Nanobody designs against Trichinella ENY2

Target, the transcription and mRNA export factor ENY2: MSNRITDNIEKRLIETGERERLTELLRSLLRSSNWAEKVREECLKIIQRDGIDGITVETVVTEILPTARRLVPESIKRQLLEQLQQFCEEETE

Starting nanobody: QVQLQESGGGLVQAGGSLRLSCAASGSTSGILFMGWYRQAPGKEREFVAGILSNGGLLYADSVKGRFTISRDNAKNTVYLQMNSLKPEDTAVYYCAVLVLDLDVGPPIRVSINQYWGQGTQVTVSS

Predicted complex (target, then binder):
Amino acid sequence: MSNRITDNIEKRLIETGERERLTELLRSLLRSSNWAEKVREECLKIIQRDGIDGITVETVVTEILPTARRLVPESIKRQLLEQLQQFCEEETE
Amino acid sequence: QVQLQESGGGLVQAGGSLRLSCAASGSTSGILFMGWYRQAPGKEREFVAGILSNGGLLYADSVKGRFTISRDNAKNTVYLQMNSLKPEDTAVYYCAVLVLDLDVGPPIRVSINQYWGQGTQVTVSS
Repeated sequence: MSNRITDNIEKRLIETGERERLTELLRSLLRSSNWAEKVREECLKIIQRDGIDGITVETVVTEILPTARRLVPESIKRQLLEQLQQFCEEETE
Repeated sequence: QVQLQESGGGLVQAGGSLRLSCAASGSTSGILFMGWYRQAPGKEREFVAGILSNGGLLYADSVKGRFTISRDNAKNTVYLQMNSLKPEDTAVYYCAVLVLDLDVGPPIRVSINQYWGQGTQVTVSS
């Protein structure tokens, strides 16, 4: 995909309010799942492994970020992709 | 934003006891850890004791057997029972909280915020 096509779609997402709507949908779906609890459990594992004196905030965040992204349920990813795909079809002329 | 309220410090003779409390308020849903650090004059702040949100207990070696950490989940409050106090326990004691913050905007962002109380003085006279 060229950057011009991606830039145009992103601009339209912002202008129509769809980016905000999809972001709020993502928040709602994750809030109704156990995602945040699972991320917190992984953080606690790191703290228990390394001890509170042996960690820095930056190292915990760096280690946990890929895990937090991976833990997003696949059903939520699919639902958002379907709505984004529908938006792209409706906005393309 | 987390606000912390410490209480329970004071002056006590060696061998005595004190109980510190720290209540957390505000955005407390992401708490990972609540605990206590202390700082004596001219020294670096050091860990004393704490409790993980899953119930795990952590103690510095210098206080094991003398100090007990406990928690009231309904009030987001931790307590430090300090027994058999020694003059070397004299310090300002600070409540500390680590809070996980998840920002779900594309992309997902993760941060951990550290909050500190104002500190409470514990003085142990010989």

The site is a largely helical surface, with hydrophobic target residues such as Leu26, Trp35, Val39, Leu44, Ile47 and Val61 bordered by Arg27, Arg40 and Arg69. The nanobody's CDR1 and CDR2 sit mainly against the stretch from Arg40 to Ile52, while its long CDR3 covers the rest. Changes are always to the nanobody, numbered sequentially along its chain. All structures and shifts in binding described here come from computation, not experiment.

Round 1. Leu58→Phe + Pro107→Ala gives a better predicted binder and becomes the working design. In CDR2, Phe58 keeps leucine's contact with target Ile52 and adds Gly51, whose lack of a side chain may leave room for a ring. CDR3 position 107 only grazes target Arg69 either way. The gain, which could come from either change, survives the loss of contacts from binder Phe47 to target Asp53 and binder Pro106 to target Thr23.

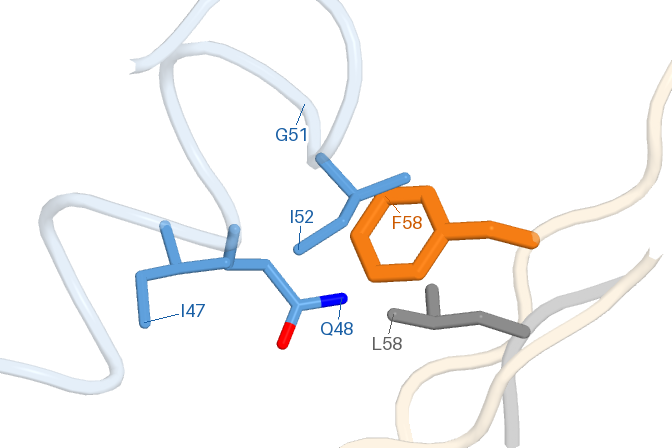
Leu58→Phe beside target Gly51 and Ile52, with the old side chain gray, the new one orange and target residues blue. Throughout, dashed lines are the polar contacts of just the one model drawn; the description keeps to bonds found in a majority of the models.

Round 2. Asn54→Ile + Leu102→Ile is far inferior by the score, with no reliable placement on the target. CDR2's Asn54 had touched target Leu44 and hydrogen-bonded to Gln48, a bond isoleucine's side chain cannot make. CDR3's Leu102 had rested on target Trp35, Ala36 and Val39, where branching nearer the backbone may fit badly.

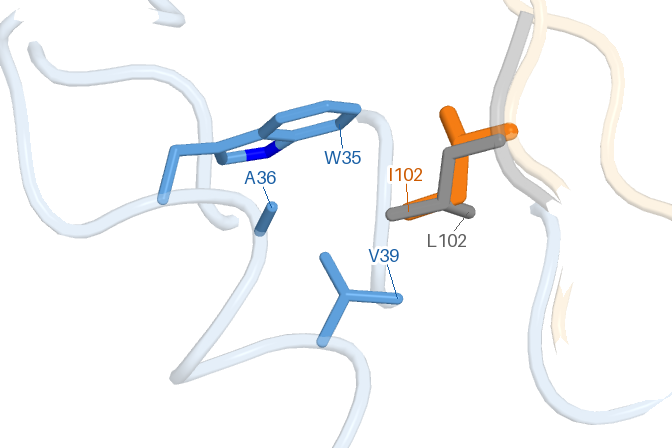
Leu102→Ile with target Trp35, Ala36 and Val39.

Round 3. Ile31→Leu + Phe58→Asn leaves predicted binding about level and is not adopted. CDR1 position 31 hydrogen-bonds to target Arg40 through its backbone, with either side chain. Asn58 keeps target Ile52 but loses Gly51. Binder Phe47 regains target Asp53 and binder Ser53 meets target Leu44, perhaps compensating.

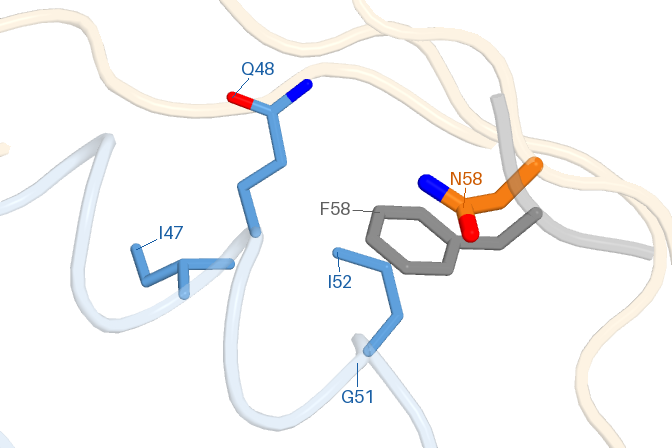
Phe58→Asn near target Gly51 and Ile52.

Round 4. Leu100→Arg + Ile112→Glu makes a much poorer predicted binder, and the modelled pose is uncertain. In CDR3, Leu100 had lain against target Val39, Arg40 and Cys43, and Ile112 against Val57, Val60 and Val61. Burying charge on these mostly nonpolar patches is probably costly, especially an arginine beside target Arg40.

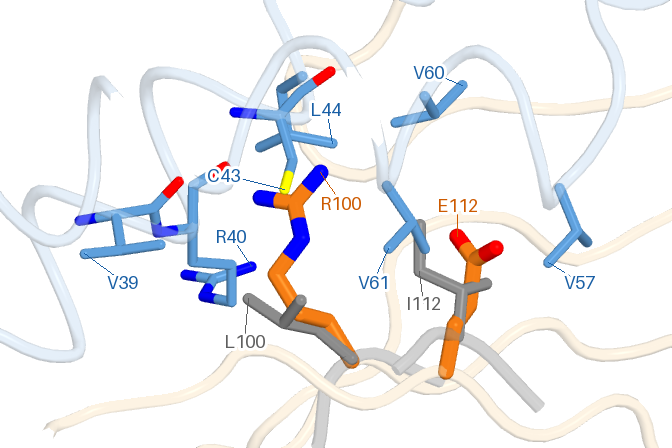
Leu100→Arg + Ile112→Glu, laid onto the earlier design's pose, near target Val39, Arg40, Cys43, Val57, Val60 and Val61.

Round 5. With Leu100→Val + Ile108→Phe, the design is far inferior by the score and has no dependable pose. Valine is nonpolar but may be too short to fill Leu100's place. CDR3's Ile108 had contacted target Trp35 and Arg69, with a backbone hydrogen bond to the latter, and a ring could crowd that spot.

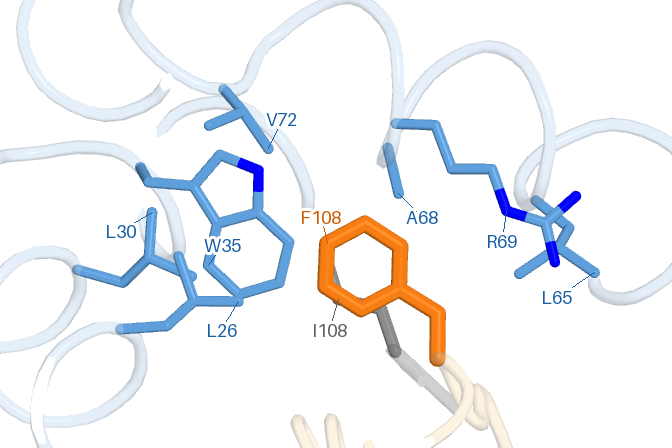
Ile108→Phe among target residues including Trp35, Leu65 and Arg69.

Round 6. Leu100→Pro + Gly105→Lys yields a far poorer predicted binder that cannot be placed with confidence. Proline removes leucine's reach and constrains the CDR3 backbone. Gly105 had only brushed target Thr23 and Arg27, and lysine there could restrict the loop or repel the arginine. Leu100 appears to need its particular shape, though each replacement comes with another suspect.

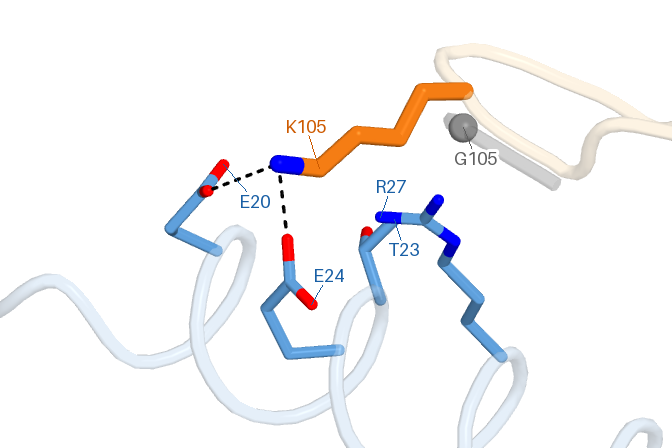
Gly105→Lys near target Glu20, Thr23, Glu24 and Arg27.

Round 7. Arg109→Lys + Ser111→Asn is superior by the score, and both CDR3 changes join the working design. Position 109 has no consistent target contact before or after, and position 111 just skims target Val61 in both forms. The contacts do not explain the gain.

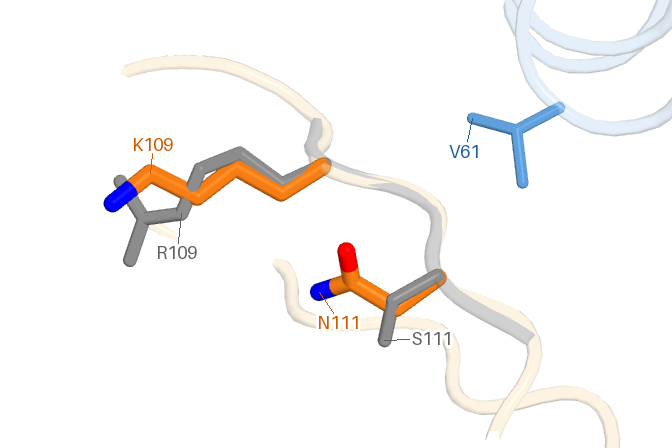
Arg109→Lys + Ser111→Asn, with target Val61.

Round 8. Ser29→Thr + Val104→Asp produces a poorer predicted binder. CDR1 position 29 stays at the fringe of target Arg40. CDR3's Val104 had nestled among target Leu26, Arg27, Leu30 and Trp35, its backbone hydrogen-bonded to Arg27, whereas aspartate retains only a faint touch on that arginine. Despite the nearby positive charge, this pocket seems to prefer a nonpolar group.

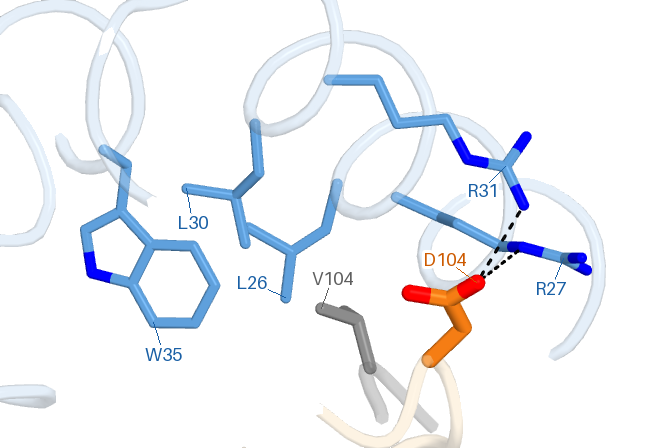
Val104→Asp with target Leu26, Arg27, Leu30 and Trp35.

Round 9. Ile31→Leu + Asn113→Tyr is a better predicted binder and is carried forward. Leu31 preserves the backbone bond to target Arg40, and CDR3 position 113 makes no lasting target contact with either residue. Binder Ser53 gains target Leu44, as it did with Leu31 in round 3. The benefit may be indirect and cannot be assigned to one change.

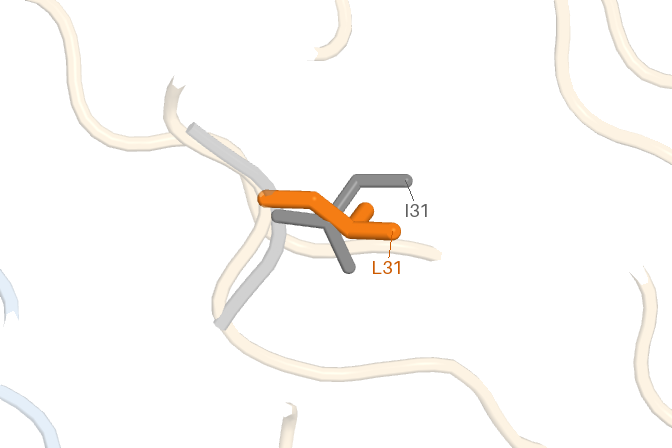
Ile31→Leu, with no target residue close enough to be drawn.

Round 10. Ser53→Leu + Ile108→Pro is inferior by the score. CDR2's Ser53 had hydrogen-bonded to target Arg40 and pressed on Leu44, but leucine, lacking the hydroxyl, hardly reaches either. Pro108 keeps target Trp35 and loses Arg69. Binder Val104 also leaves target Leu30 and Trp35, and binder Pro106 leaves target Arg19, suggesting that CDR3 shifts.

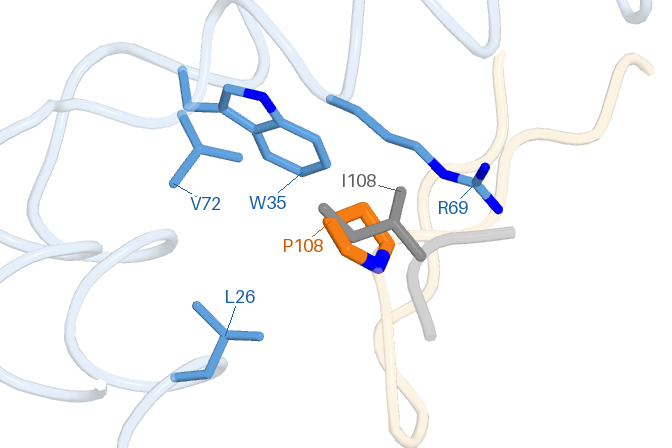
Ile108→Pro with target Leu26, Trp35, Arg69 and Val72.

Round 11. Leu32→Phe + Leu52→Ile gives a far poorer predicted binder, without a trustworthy pose. CDR1's Leu32 had fitted against target Arg40, Cys43, Leu44 and Ile47, and CDR2's Leu52 against Leu44, Ile47 and Gln48. Both replacements are hydrophobic, so the likelier problem is shape on this shared patch.

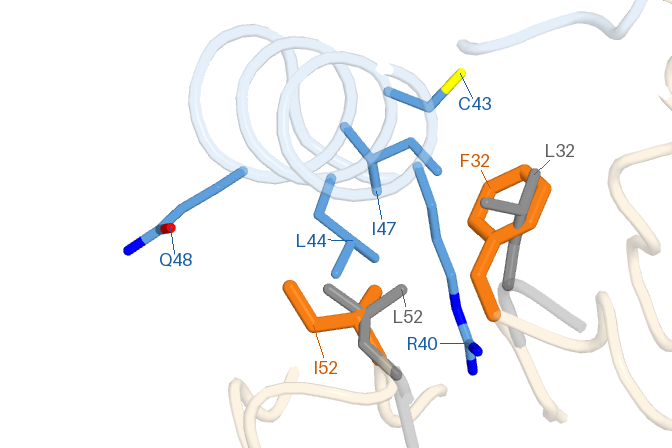
Leu32→Phe + Leu52→Ile against target Arg40, Cys43, Leu44, Ile47 and Gln48.

Round 12. Leu52→Met + Leu102→Met leaves the design inferior by the score. Each methionine keeps its leucine's target partners, and binder Phe58 picks up target Ile47. However, binder Ser53 loses target Leu44, and binder Asn54 loses its bond to target Gln48. Flexible methionine may fit these patches less snugly than leucine.

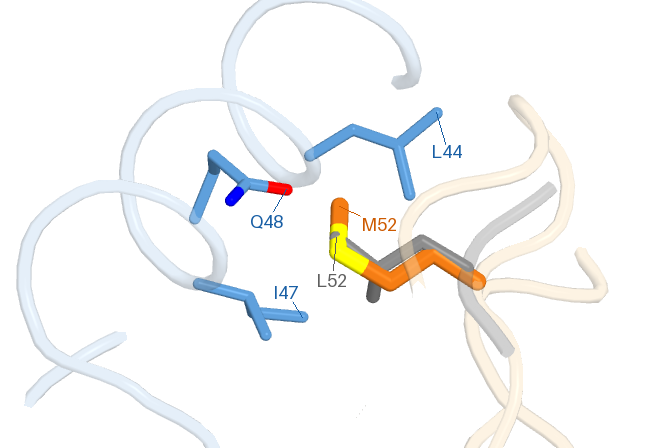
Leu52→Met with target Leu44, Ile47 and Gln48.

Round 13. Ser29→Ala + Phe33→Arg results in a poorer predicted binder. Position 29 remains marginal to target Arg40. CDR1's Arg33 still lies on target Ile52, as phenylalanine did, but binder Leu52 loses target Leu44. A charged group may suit the isoleucine poorly, although losing Ser29, as in round 8, could also matter.

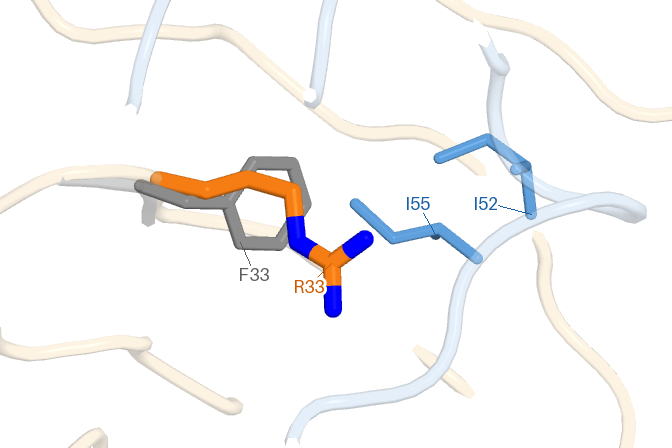
Phe33→Arg near target Ile52 and Ile55.

Round 14. Phe33→Gln + Leu52→Gly is far inferior by the score. Gln33 merely grazes target Ile47 and Ile52, while Gly52 gives up Ile47 and Gln48 and scarcely meets Leu44. Binder Ser53 also loses that leucine. A new contact from binder Phe58 to target Gln48 apparently cannot replace so much nonpolar packing.

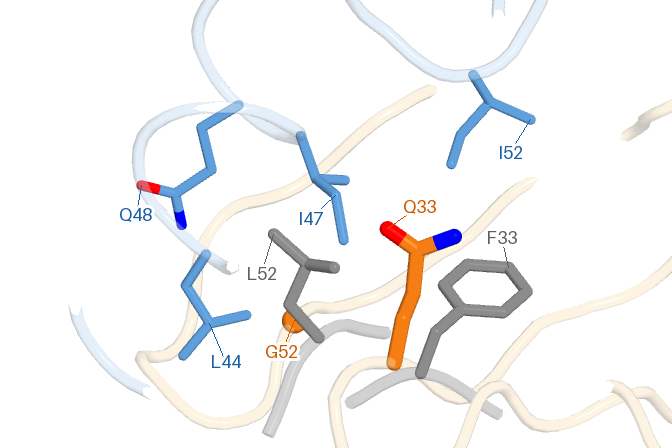
Phe33→Gln + Leu52→Gly with target Leu44, Ile47, Gln48 and Ile52.

Round 15. Phe33→Leu + Val110→Ala is roughly even by the score, so the working design stands. Leu33 maintains the contact with target Ile52, suggesting that a nonpolar side chain suffices without a ring. CDR3's Ala110 largely withdraws from target Val61, Ile64 and Leu65, at little apparent cost. Binder Phe58 gains target Ile47 as binder Phe47 loses target Asp53.

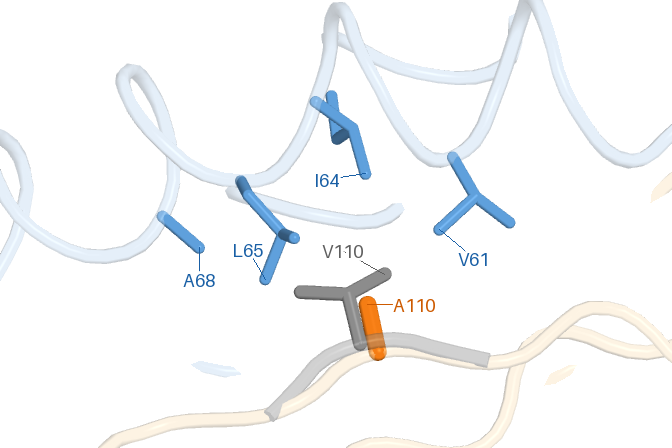
Val110→Ala with target Val61, Ile64, Leu65 and Ala68.

Round 16. Leu32→Gly + Phe33→Asp makes a much poorer predicted binder, with no convincing pose. Glycine removes the side chain that covered target Cys43, Leu44 and Ile47, and aspartate puts charge where phenylalanine met target Ile52. Together they probably strip CDR1 of its hydrophobic hold.

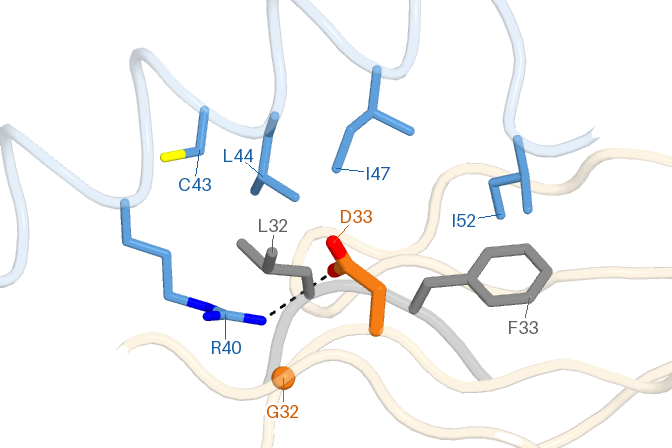
Leu32→Gly + Phe33→Asp near target Arg40, Cys43, Leu44, Ile47 and Ile52.

The best design is that of round 9, a far better predicted binder than the start, with a confidently modelled interface. It carries Ile31→Leu + Leu58→Phe + Pro107→Ala + Arg109→Lys + Ser111→Asn + Asn113→Tyr.

Final sequence: QVQLQESGGGLVQAGGSLRLSCAASGSTSGLLFMGWYRQAPGKEREFVAGILSNGGLFYADSVKGRFTISRDNAKNTVYLQMNSLKPEDTAVYYCAVLVLDLDVGPAIKVNIYQYWGQGTQVTVSS

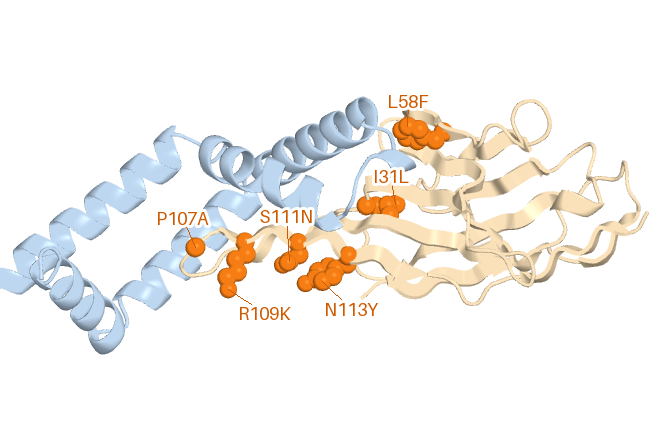
The final complex, with the target pale blue, the binder pale orange and side chains that differ from the start as orange spheres.

The predictions favor keeping a well-fitted hydrophobic core and varying its edges, though the paired changes leave individual roles inferred. Binder Leu32 and Leu52 cover target Leu44 and Ile47, while binder Leu100 and Leu102 cover the surface from Trp35 to Cys43. Leucine is preferred at all four. The nanobody's Val104 suits the pocket by target Leu26 and Leu30, its Ile108 suits Trp35 and Arg69, and its Ile112 suits the valine patch. Binder position 33 favors phenylalanine or leucine against target Ile52, and positions 53 and 54 favor small polar residues that hydrogen-bond to target Arg40 and Gln48. Binder positions 58 and 110 appear more forgiving. The predictions argue against putting charge on the nonpolar patches, even beside an arginine, and against glycine, proline or a differently shaped hydrophobic residue in place of the core side chains.